An isoleucine on a target loop, gripped by both binder helices, marked this site. The target was an Asgard group NADH:ubiquinone oxidoreductase 30kDa subunit domain-containing protein, paired with a 63-residue minibinder.

Target sequence: MSDLKREQQVVDALKSHFGEKLLSIETTFPRRIDCTVKDPDHLEVFKFAKEKWKAWHLIAISSVDTPDGVIAAVYHFDIVPPHGTETAITLNLRVDAPNREKAEITSAVSVIPGAQFFERETHDLMGIYFKGHPQLDRLILPDDFPDNVHPLRKDFLLEIQKEEAAKKAARAARAKK

Starting binder: QLKFTKEELEEKFEKRDEFEFRVYYERWVKKFGGDPKEAYEKLEKRFKEKKKMLQKHIDSLYQ

All structures and outcomes were inferred from computational predictions, and none was measured. Each trial was compared with the reference, the best design up to that point, and only improvements were carried forward. Residues are the binder's unless assigned to the target.

## Trial 1: V to M at position 23

V23, in the first helix, grazed target P151 and L152. In simulations, the M variant was predicted to bind far less favorably than the reference. It could not be placed reliably, perhaps because the longer side chain lacked room.

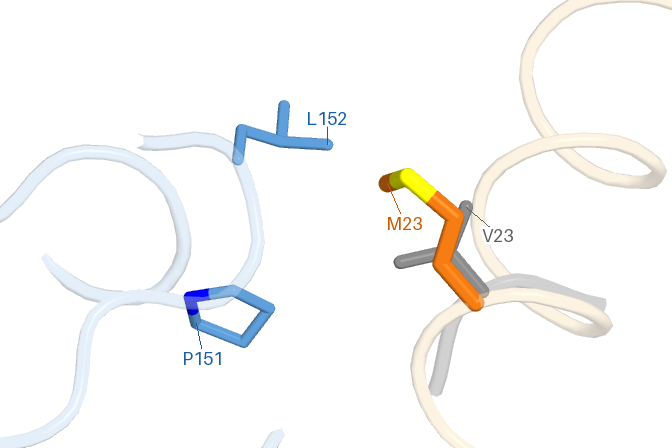
V to M at position 23, overlaid on the earlier pose, with the old side chain gray, the new orange, and target P151 and L152 blue. Throughout, dashed lines are the polar contacts of just the one model drawn; the text follows the consensus of the predictions, so the two can differ.

## Trial 2: F to M at position 19

F19, in the first helix, had no consistent target partner. Next to the reference, the variant was predicted to bind about equally well. M19 found no partner either, suggesting a peripheral position, although E20 lost contact with target L125.

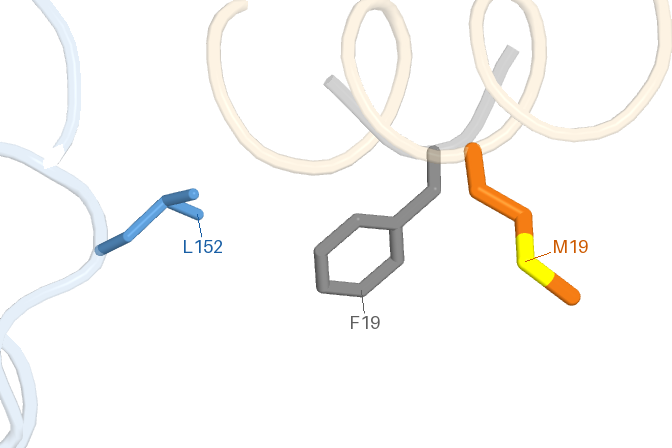
F to M at position 19, with target L152.

## Trial 3: L to K at position 2

L2, in the N-terminal loop, rested against target H57 and D78. The change seemed to strongly disfavor the modelled complex. No dependable pose emerged, so this spot probably needed a nonpolar side chain despite the nearby acid.

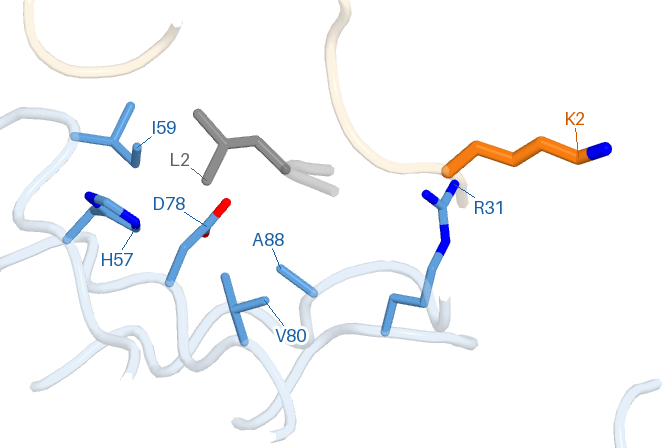
L to K at position 2, overlaid on the earlier pose, with target H57, I59 and D78.

## Trial 4: R to I at position 27

R27, in the first helix, hydrogen-bonded to the backbone of target P151 and lay along target F156, L157 and I160. In simulations, the variant was predicted to bind more favorably, and it became the reference. I27 met target P151, F156 and I160, and F19 and V23 gained packing, while K31 and F32 lost contacts. A compact hydrophobe likely suited this nonpolar patch better than a charge.

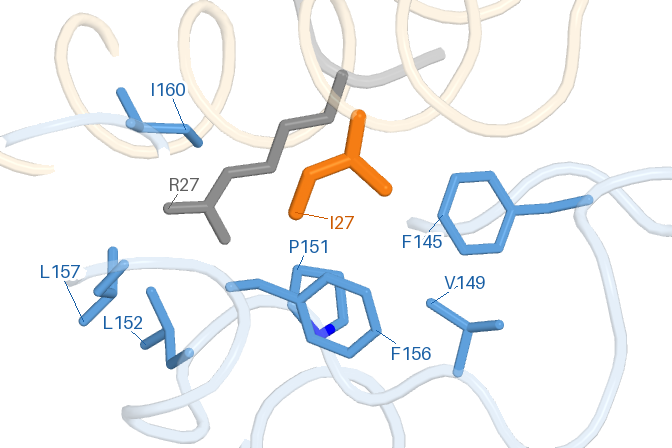
R to I at position 27, with target P151, F156 and I160.

## Trial 5: F to E at position 13

F13, in the first helix, covered target A60 and F118. Predicted binding was far worse than the reference's. The binder's placement became uncertain, plausibly because a carboxylate gave up the ring's packing and was costly to bury.

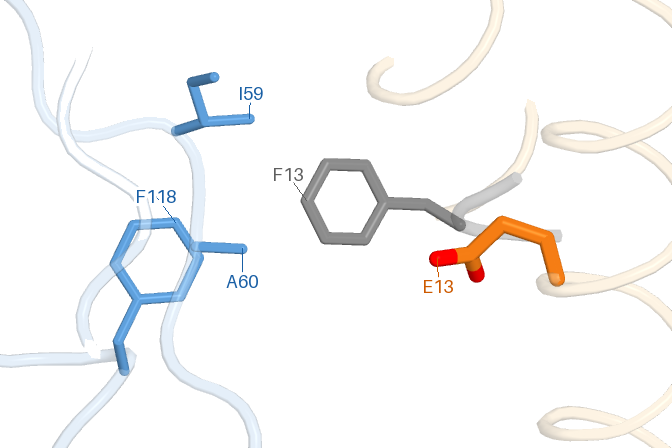
F to E at position 13, with target I59, A60 and F118.

## Trial 6: G to K at position 34

G34, in the loop between the helices, made no lasting target contact. Relative to the reference, the change was predicted to favor complex formation, and it was kept. K34 formed a salt bridge with target D144, suggesting that positive charge complemented this acidic loop. K31 also regained target F156.

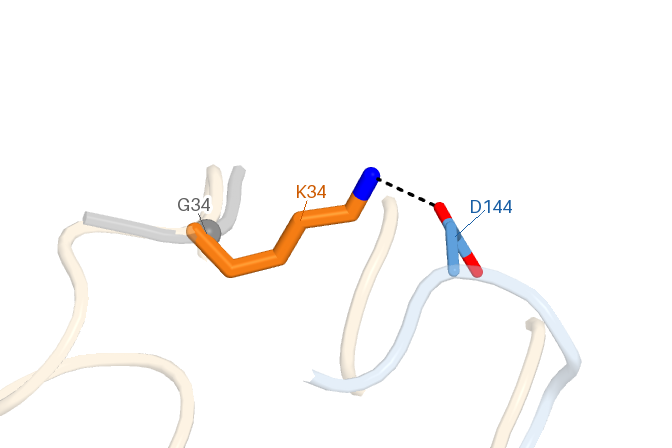
G to K at position 34, with target D144.

## Trial 7: M to L at position 53

M53, in the second helix, leaned on target F117 and L139. The variant was predicted to bind more favorably, and it became the reference. L53 only brushed those residues, but K50 shifted from target F117 to target L139, and binder H57 reached target F117. The benefit may have come through these neighbors.

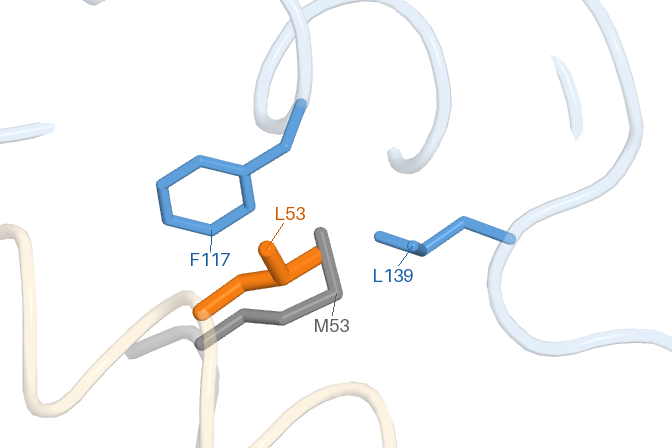
M to L at position 53, with target F117 and L139.

## Trial 8: R to W at position 46

R46, in the second helix, hydrogen-bonded to the target backbone at L139 and L141, touched target I140 and P142, and paired with target D143. Next to the reference, the variant was predicted to bind far worse. W46 lay against target I140, L141 and P142 without the hydrogen bonds or salt bridge, which packing apparently could not replace.

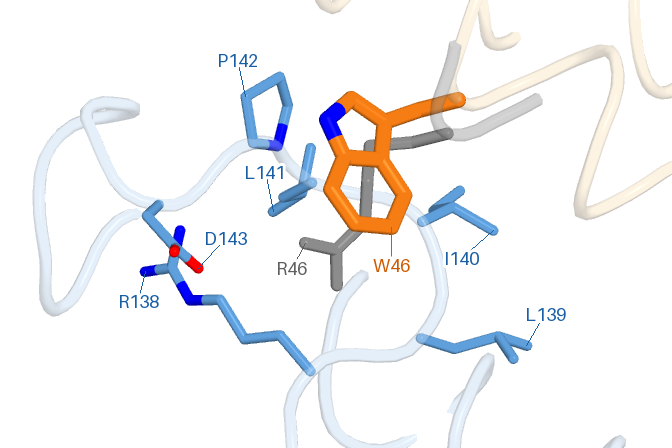
R to W at position 46, with target R138 through D143.

## Trial 9: L to Y at position 53

L53 lightly touched target F117 and L139. Relative to the reference, the change seemed to disfavor the modelled complex. Y53 settled on target F117, but K50 lost target L139 and binder H57 lost target F117. The ring may have undone the arrangement that leucine allowed.

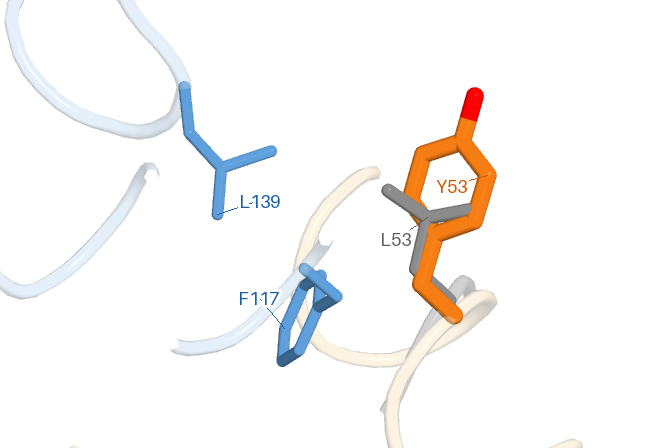
L to Y at position 53, with target F117 and L139.

## Trial 10: H to Y at position 57

Binder H57, in the second helix, hydrogen-bonded to the target backbone at L58 and I59 and contacted target F117 and F118. In simulations, the variant was predicted to bind far less favorably. Y57 held target L58 and F118 but lost the others, while L2 and K3 released target D78. The larger ring probably fitted poorly against this strand.

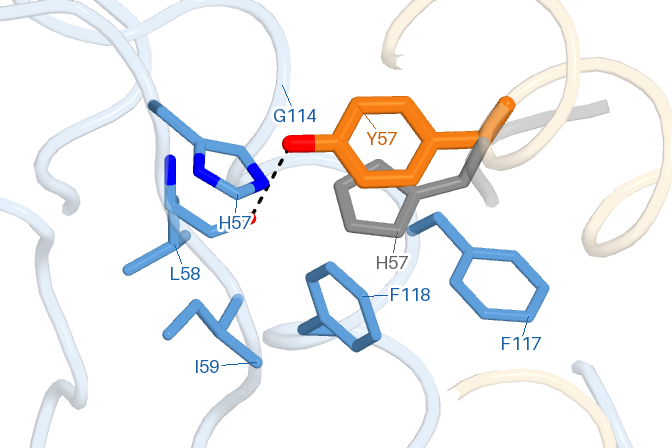
H to Y at position 57, with target L58, I59, F117 and F118.

## Trial 11: R to L at position 22

In the reference, R22 in the first helix formed a salt bridge with target E164. The variant's predicted binding was far worse. L22 made no stable contact, presumably being too short and nonpolar to engage that acid.

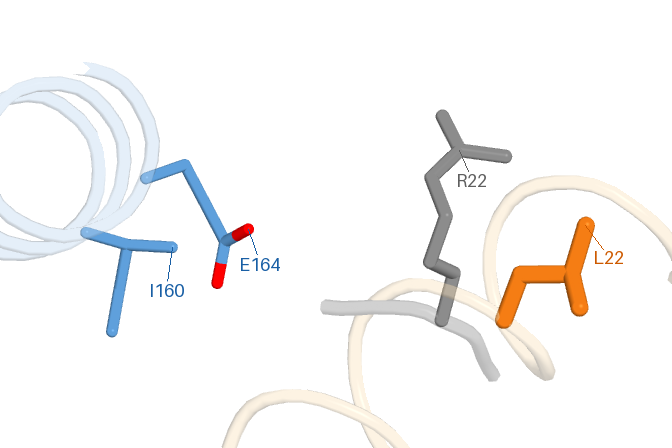
R to L at position 22, with target I160 and E164.

## Trial 12: R to Y at position 22

This change replaced the same partner of target E164 with an aromatic residue. It was predicted to disfavor complex formation. Y22 lay against target I160 and E164 and hydrogen-bonded to the latter, likely an incomplete substitute for the charge pair.

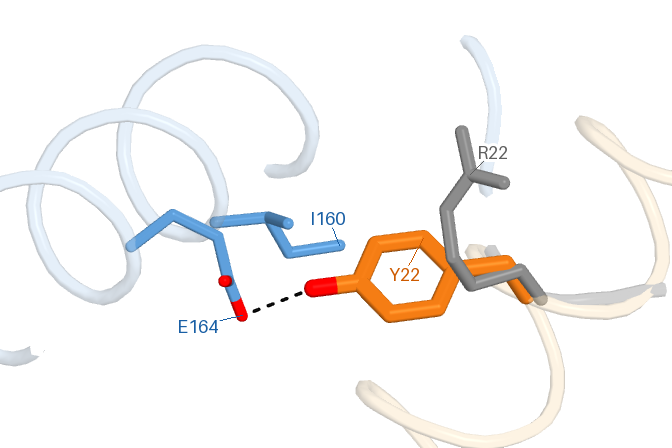
R to Y at position 22, with target I160 and E164.

## Trial 13: L to F at position 2

L2 now touched target H57, I59 and D78. The variant's computed binding was about as favorable as the reference's. F2 retained target H57 and I59, though both it and K3 lost target D78. Given the lysine result, nonpolar character seemed to matter more than shape.

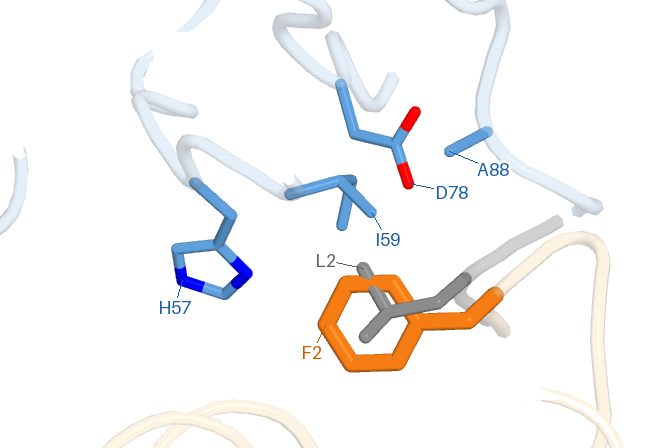
L to F at position 2, with target H57, I59 and D78.

## Trial 14: Y to E at position 24

Y24, in the first helix, sat among target L125, I140, L141 and P151. Next to the reference, the variant was predicted to bind far worse. No reliable complex resulted, probably because this hydrophobic pocket could not compensate a buried charge.

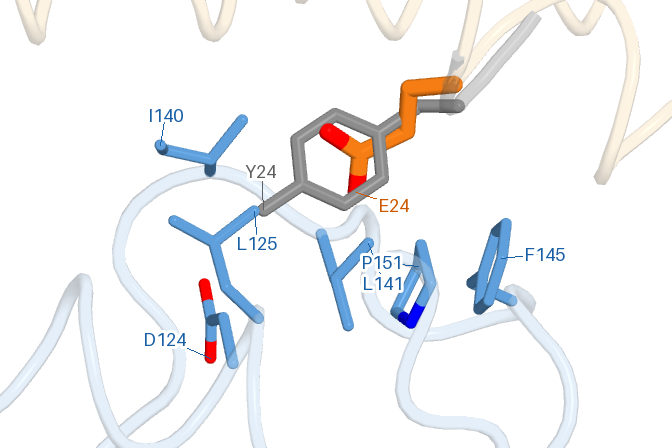
Y to E at position 24, overlaid on the earlier pose, with target L125, I140, L141 and P151.

## Trial 15: R to M at position 22

R22 still paired with target E164. Relative to the reference, the change seemed to disfavor the modelled complex. M22 merely skimmed target I160, suggesting that a long, flexible side chain could not stand in for the charge.

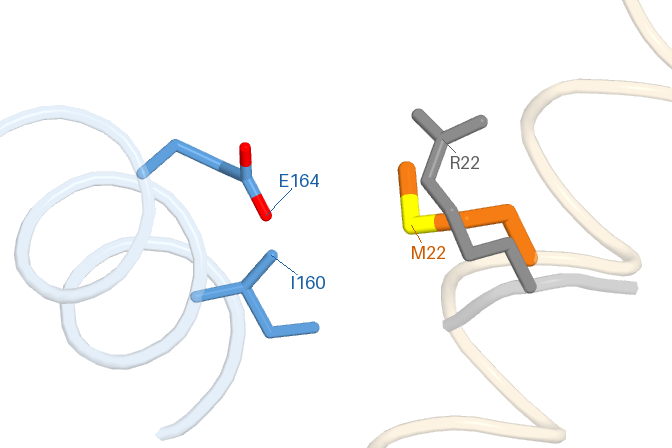
R to M at position 22, with target I160 and E164.

## Trial 16: Y to I at position 24

Y24 occupied the pocket formed by target L125, I140, L141 and P151. In simulations, the variant was predicted to bind far more favorably, and it became the reference. I24 kept those contacts and added target F145, while K31 paired with target E159. A branched, wholly nonpolar side chain likely fitted better than tyrosine's ring and hydroxyl.

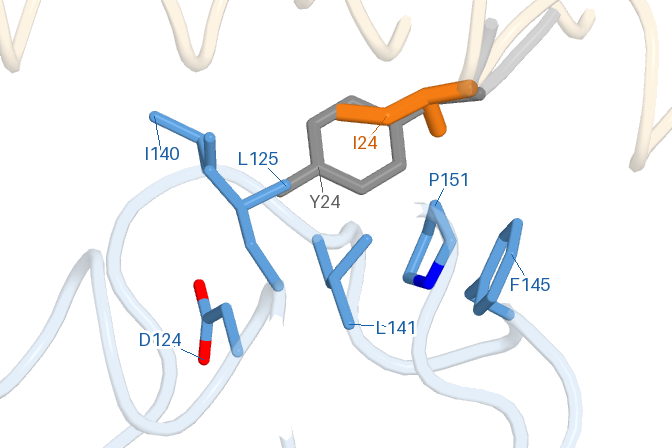
Y to I at position 24, with target L125, I140, L141, F145 and P151.

## Trial 17: R to K at position 46

R46 now hydrogen-bonded to the target backbone at R138 and L139, touched target I140 and P142, and paired with target D143. The variant was predicted to bind about as well as the reference. K46 lost the hydrogen bonds but kept the packing and salt bridge, suggesting that charge was what tryptophan had chiefly lacked.

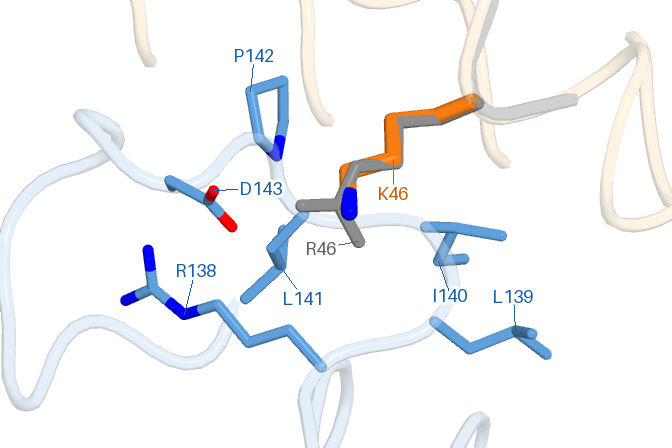
R to K at position 46, with target R138 through D143.

## The final design and the target's preferences

The best design combined R to I at position 27, G to K at position 34, M to L at position 53 and Y to I at position 24. It had a confidently modelled interface and was predicted to bind far better than the start.

Final binder: QLKFTKEELEEKFEKRDEFEFRVIYEIWVKKFGKDPKEAYEKLEKRFKEKKKLLQKHIDSLYQ

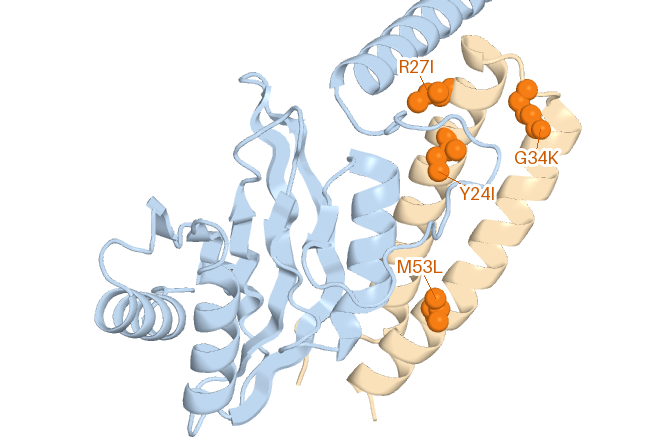
The final complex, with the target pale blue, the binder pale orange and the changed side chains as orange spheres.

The predictions favored compact hydrophobic side chains near target P151: isoleucine at positions 24 and 27, and valine at 23. Along the target strand bearing I59, they favored leucine or phenylalanine at 2, phenylalanine at 13 and a hydrogen-bonding histidine at 57, with leucine nearby at 53. Around these, positive charges matched the target's acids: arginine at 22 for E164, lysine at 34 for D144, and either at 46 for D143. Position 19 tolerated methionine. The predictions argued against lysine at 2, glutamate at 13 or 24, added bulk at 23, 53 or 57, and loss of positive charge at 22 or 46.